# Designing a nanobody against an archaeal phosphoesterase HXTX domain-containing protein

Target sequence: MQVRIKKENIERLRSTLKKYKKENIEYNEPHFTLKLDRLKIDRKEVIKNILKPDKLVLAGVSKSKNPNYEQIYDLYFKLSKNRMFKIPISIKPKCLYLITIFKIRRKIQDEAIKYYQK

Starting nanobody, numbered sequentially along the chain: DVQLVESGGGLVQAGGSLRLSCAASGFTFSSAHMYWGRQAPGKGREWVSGIYGARGYIAYASSVKGRFTISRDNAKNTLYLQMNNLKPEDTALYYCVKIDLLPGDNPYFPEYKEYWGQGTQVTVSS

Predicted starting complex, target first:
């Protein structure tokens, strides 16, 4: 079950992410690279939005069944009217672990925003 | 038919080096998605390092970064893993893996197929 992160706490999450550097990012390989290739997403753009998360608009948190990950954060970045990424991650003291990435289609973007704003 | 044949494994003392090779055939090598995986005794398979697509994007697991180097020689259809400063925890059966992205447009559940070699054993003594 995913718990929505309230709007006022999104800035706190942005501040947490800003503390990390590019070398702290790890990826669920080979899956993450294959998703970027299939979706034609530039890895540099992903890194920029994770580390300078001004476009993070929504987030959810859930418990992980994997004992190595206490919580999973679903991060939603709205890059433009037609471009939204969902990036599930695990946050550890020295590591941001990027699990996968989704390109959220325009039709679904409004539904996702409504769900997380309730 | 996709064929992947690993070689270059062996017994080495900690701190030593080995170079693994994977001879590949049956596909267009220069644009392939390929990686090295390993399986230590009693453990699951672990992704080690990959080189992806014609652009040759390279990634490493954090446990091997700075010690291992993946490369490929497109003229020889051969994938390499140079392993330096080996540790006992690097002991494993090492596999060469090719990934085929299957035709499809599902951005949520990409379909792909993996082809695995038979593996080459690396044993690092203390």
């Amino acid at each position: 079950m995913q718990v929505r992160i309230k709007k006022e706490n999104i800035e706190r999450l942005r501040s947490t992410l800003k503390k990390y550097k590019k070398e702290n990012i790890e990826y669920n390989e080979p899956h993450f690279t294959l998703k970027l290739d299939r979706l034609k997403i530039d890895r540099k753009e992903v890194i920029k939005n994770i580390l300078k998360p001004d476009k993070l608009v929504l987030a959810g948190v859930s418990k992980s069944k994997n004992p190595n990950y206490e919580q999973i954060y679903d991060l939603y970045f709205k890059l433009s009217k037609n471009r939204m990424f969902k990036i599930p991650i695990s946050i550890k003291p020295k590591c941001l672990y990027l699990i996968t990435i989704f390109k959220i289609r325009r039709k679904i973007q409004d539904e996702a925003i409504k769900y997380y704003q309730k | 038919d996709v064929q992947l044949v690993e070689s270059g494994g062996g017994l080495v003392q900690a701190g030593g080096s080995l170079r693994l090779s994977c001879a590949a055939s049956g596909f267009t090598f220069s644009s392939a998605h390929m990686y090295w995986g390993r399986q230590a005794p009693g453990k699951g398979r672990e992704w080690v390092s990959g080189i992806y697509g014609a652009r040759g994007y390279i990634a490493y697991a954090s446990s091997v970064k700075g010690r291992f180097t993946i490369s490929r020689d497109n003229a020889k259809n051969t994938l390499y893993l140079q392993m330096n400063n080996l540790k006992p925890e690097d002991t494993a059966l090492y596999y060469c893996v090719k990934i085929d992205l299957l035709p499809g447009d599902n951005p949520y559940f990409p379909e792909y197929k993996e082809y695995w070699g038979q593996g080459t054993q690396v044993t690092v003594s203390s």

Every structure and binding outcome described here is computed rather than measured.

## CDR3 and the edge of CDR2

Binder P107 only grazes target K35 and L39. What does P107→D do?

Prediction: Binding is essentially unchanged. D107 rests against target F102. Binder L101 gains contact with target R38 while binder L102 loses its backbone hydrogen bond there, possibly an even trade.

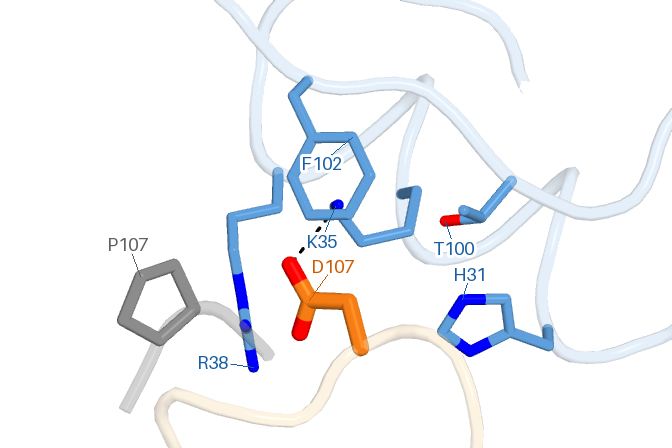
P107→D near target K35 and F102, with the old side chain gray, the new one orange and target residues blue. Here and below, any dashes link polar atoms that lie close in one sampled model; the description keeps to bonds found in a majority of the models.

Binder Y57 hydrogen-bonds to target R43, while A59 touches target E29 and G104 brushes target R38. How does Y57→N/A59→V/G104→Y fare?

Prediction: Binding stays about the same. N57 has no stable partner and Y104 remains peripheral, but V59 reaches target E29 and R43, perhaps compensating.

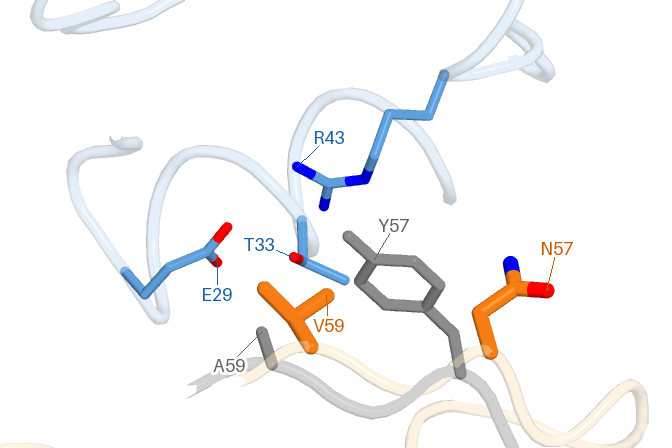
Y57→N/A59→V beside target E29, T33 and R43.

What if the same binder residues, facing target R43 and R38, instead undergo Y57→I/G104→L?

Prediction: There is little difference in binding, so the starting design remains the current lead. The pose shifts: I57 meets target D37, L104 meets target R38, and binder R55 pairs with D37. Lost contacts with target R43 and K35 may offset these gains.

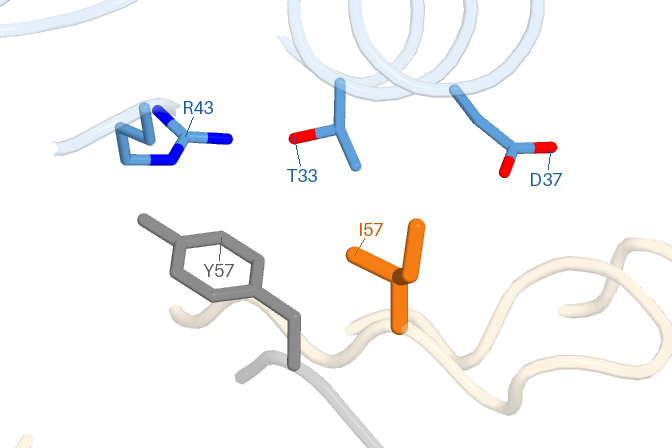
Y57→I with target T33, D37 and R43.

Binder P110 lies against target K35 and R38. What follows from P110→D?

Prediction: Binding is improved, and this variant becomes the current lead. D110 keeps the contact with target K35 and adds a salt bridge to it. That charge pairing, which proline cannot offer, is the likely benefit.

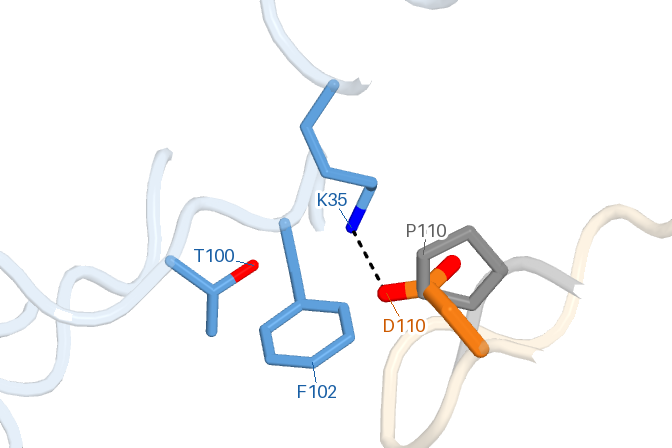
P110→D with target K35, T100 and F102.

Binder F109 skims target F102. Does F109→Y matter?

Prediction: Binding is effectively unchanged. Y109 is just as marginal, so its hydroxyl apparently finds little to do.

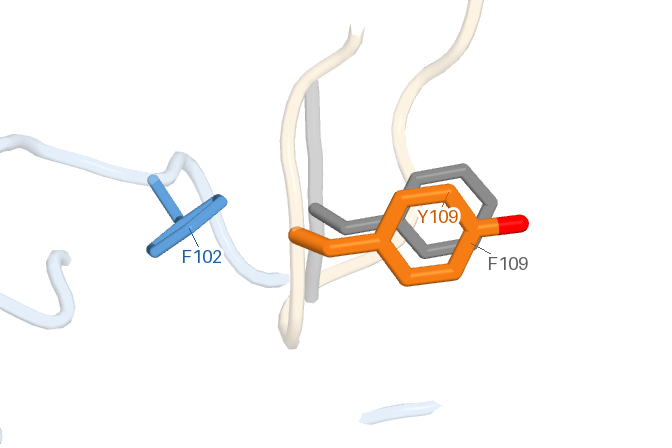
F109→Y beside target F102.

## CDR2 and CDR3 along the target's helical face

Binder G53 has no lasting contact, Y57 touches target T33 and R43, and Y112 touches target H31 and L34. What comes of G53→A/Y57→T/Y112→F?

Prediction: Improved binding carries all three changes into the current lead. A53 only grazes target D37, but T57 hydrogen-bonds to it through both backbone and side chain, joined by the backbone of binder A54. F112 adds contact with target K35. Both the polar network and the extra packing may help, though no single change can be credited.

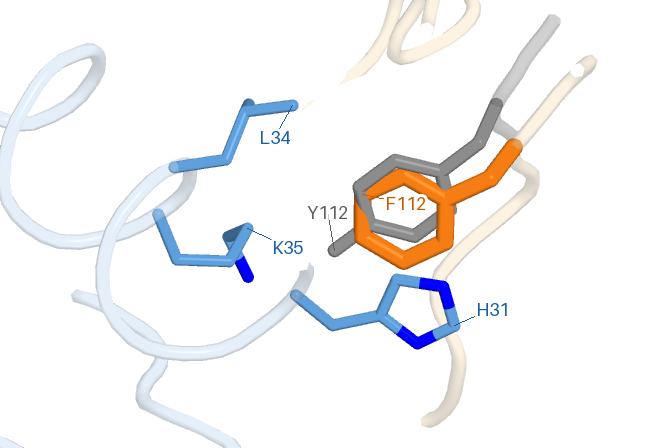
Y112→F against target H31, L34 and K35.

Binder G104 brushes target R38, and D105 forms a salt bridge with target R105. What about G104→D/D105→E?

Prediction: Binding holds level. E105 preserves the charge and the bridge, while D104 finds no steady partner, which probably explains the small difference.

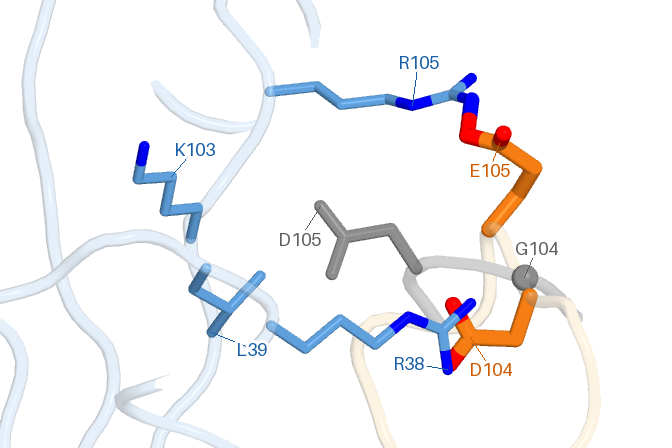
G104→D/D105→E near target R38 and R105.

Binder R55 contacts target D37 and K40, Y108 grazes target K86 and F102, and F112 covers target H31, L34 and K35. How does R55→Y/Y108→F/F112→I compare?

Prediction: Binding is reduced. Y55 keeps the arginine's contacts and F108 reaches target Y115, but I112 retains only target H31. Losing the broad aromatic ring is a plausible cause, although this variant does not isolate it.

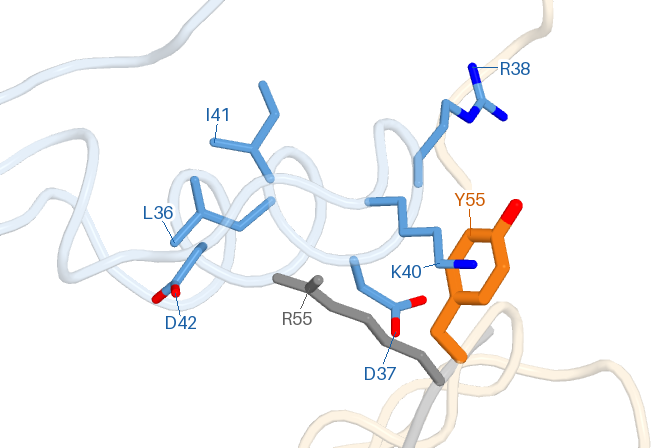
R55→Y near target D37, K40 and I41.

Binder A54 sits against target D37 with a backbone hydrogen bond, and G104 skims target R38. What does A54→S/G104→D bring?

Prediction: No clear shift in binding results, and neither change is kept. S54 adds a side-chain hydrogen bond to target D37, and D104 stays unpaired. Binder D105 loses its bridge to target R105, perhaps cancelling any gain.

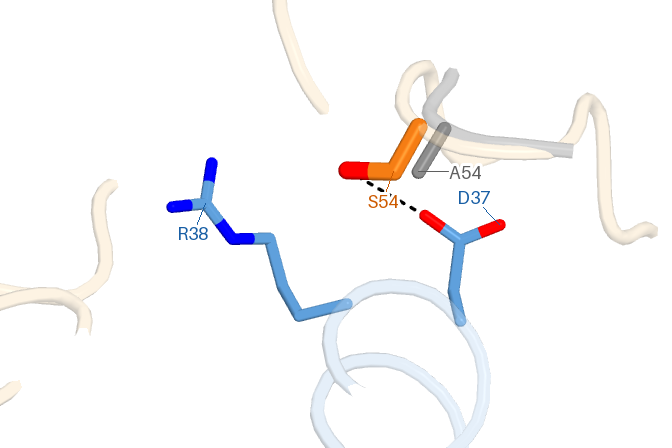
A54→S beside target D37 and R38.

How does A54→S behave alone, replacing that same alanine against target D37?

Prediction: This time binding is reduced. S54 hydrogen-bonds to target D37, but binder positions 54 and 57 lose their backbone bonds to it, and packing around it loosens. The hydroxyl may compete with the existing network, though the preceding variant shows that serine need not disrupt it.

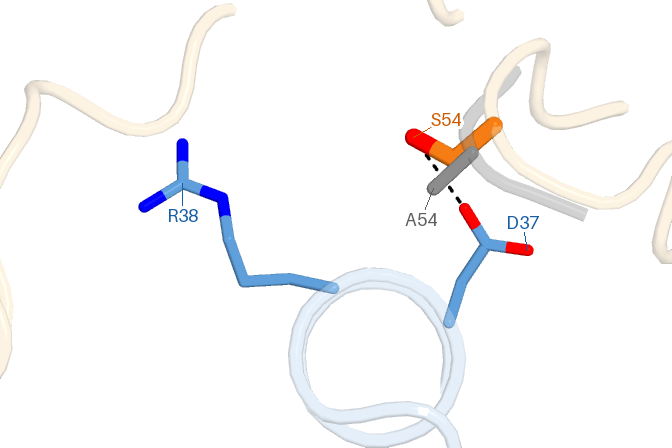
A54→S with target D37 and R38.

Binder A53 grazes target D37, A54 bonds to it, and G104 lightly touches target R38. What is the effect of A53→V/A54→G/G104→Y?

Prediction: The variant shows reduced binding. Neither V53 nor G54 holds a contact, and Y104 stays marginal. Binder R55 gains a salt bridge to target D37 but loses its backbone bond there, suggesting that loop geometry matters more than an added charge pair.

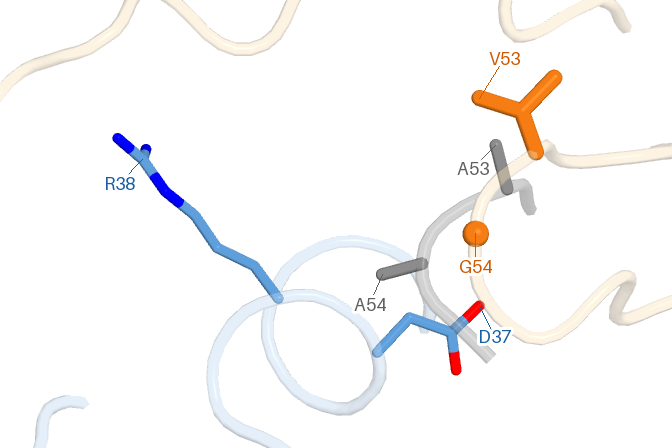
A53→V/A54→G near target D37 and R38.

Binder P103 and G104 both make only glancing contact with target R38. Where does P103→E/G104→D lead?

Prediction: Binding is improved, making this the current lead. D104 forms a salt bridge with target R38, while E103 has no stable partner. D104 made no such bridge in earlier variants, so replacing the rigid proline may let the loop position it.

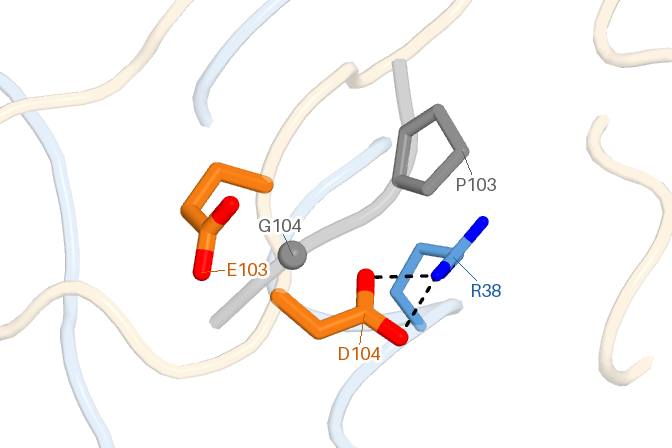
P103→E/G104→D beside target R38.

## Around target L34 and D37

Binder Y52 hydrogen-bonds to the backbone of target P30 and lies against target T33, L34 and D37. What happens with Y52→W?

Prediction: Binding is reduced. W52 touches all these residues but lacks the hydrogen bond, suggesting that tyrosine's hydroxyl is worth more here than a larger ring.

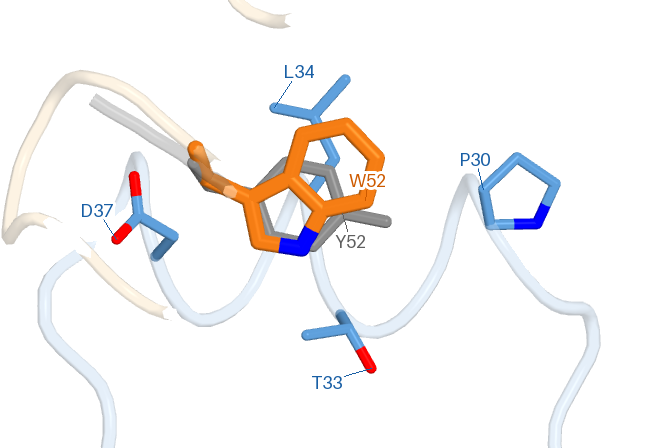
Y52→W among target P30, T33, L34 and D37.

Binder R55 bonds to target D37 and I41 and touches K40; binder F109 skims target F102, and binder F112 spans target H31, L34 and K35. How does R55→N/F109→Y/F112→Y turn out?

Prediction: Binding is greatly reduced. N55 scarcely reaches target D37, Y109 stays peripheral, and Y112 loses target K35. Since F109→Y alone was neutral earlier, the other changes are the likelier causes.

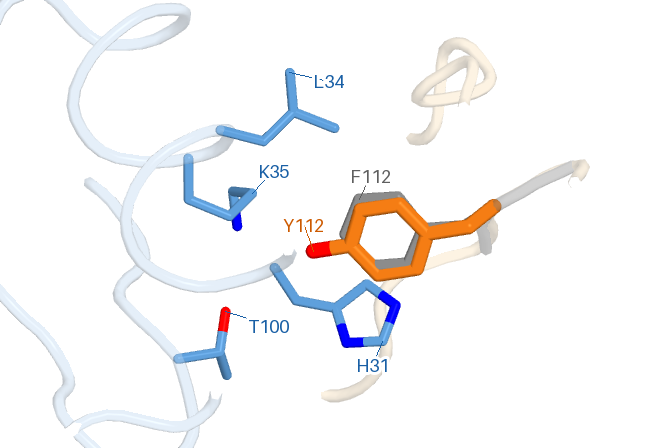
F112→Y with target H31, L34 and K35.

Binder H33, in CDR1, touches target L34, and binder I99 touches target P30 and L34. What results from H33→R/I99→A?

Prediction: Binding is sharply reduced, and the complex cannot be modelled reliably. A long charged side chain beside a leucine, together with lost hydrophobic bulk, could spoil the fit, but no dependable contacts confirm this.

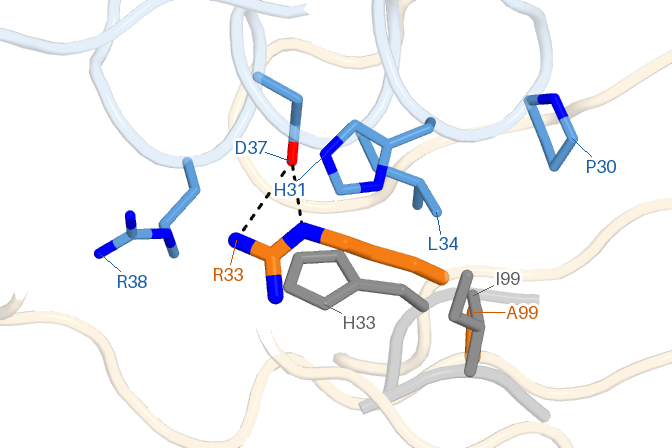
H33→R/I99→A near target P30 and L34.

Binder T57 hydrogen-bonds to target D37, and D105 pairs with target R105. What does T57→V/D105→E do?

Prediction: Reduced binding leaves the current lead in place. V57 touches target D37 without hydrogen bonds, and E105 only grazes target R105. E105 was tolerated earlier, which points toward the missing threonine hydroxyl, though the lost bridge may contribute.

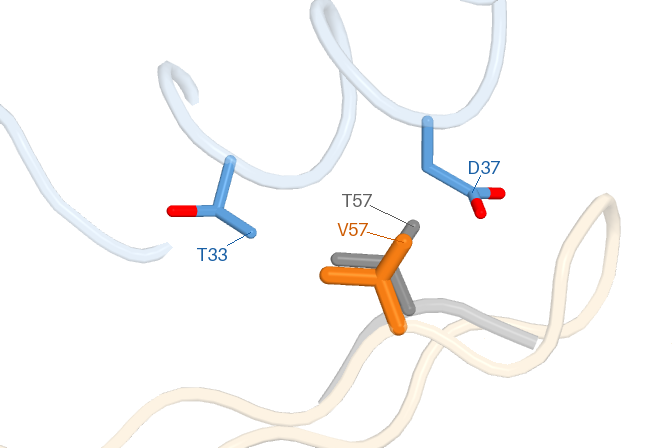
T57→V beside target T33 and D37.

## The whole interface

The best design combines G53→A/Y57→T/P103→E/G104→D/P110→D/Y112→F. Its predicted binding is greatly improved over the start, with moderate confidence in the modelled interface.

Final sequence: DVQLVESGGGLVQAGGSLRLSCAASGFTFSSAHMYWGRQAPGKGREWVSGIYAARGTIAYASSVKGRFTISRDNAKNTLYLQMNNLKPEDTALYYCVKIDLLEDDNPYFDEFKEYWGQGTQVTVSS

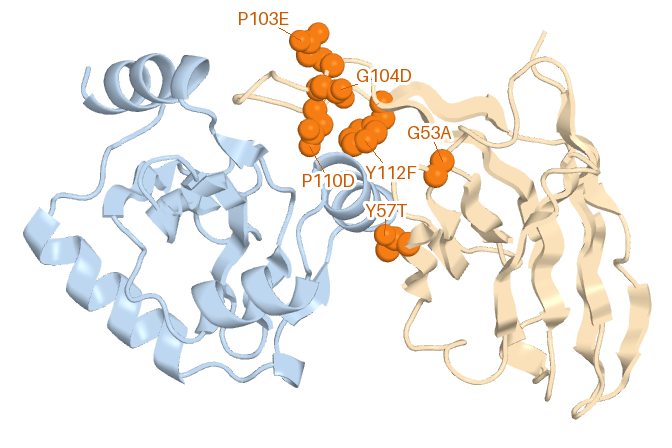
The final complex, with the target pale blue, the binder pale orange and side chains that differ from the start as orange spheres.

The predictions favor acidic side chains at binder positions 104, 105 and 110, facing target R38, R105 and K35 respectively. At target D37, they favor backbone hydrogen bonds from binder A54, R55 and T57, plus the threonine hydroxyl. Around target P30 and L34, they favor aromatic or hydrophobic cover from binder H33, Y35, W47, Y52, I99 and F112, although Y35 and W47 are never varied.

They argue against tryptophan at binder position 52 and serine alone at 54. Less directly, combined changes warn against reshaping binder positions 53–55, removing the hydroxyl at 57, putting isoleucine or tyrosine at 112, or pairing arginine at 33 with alanine at 99.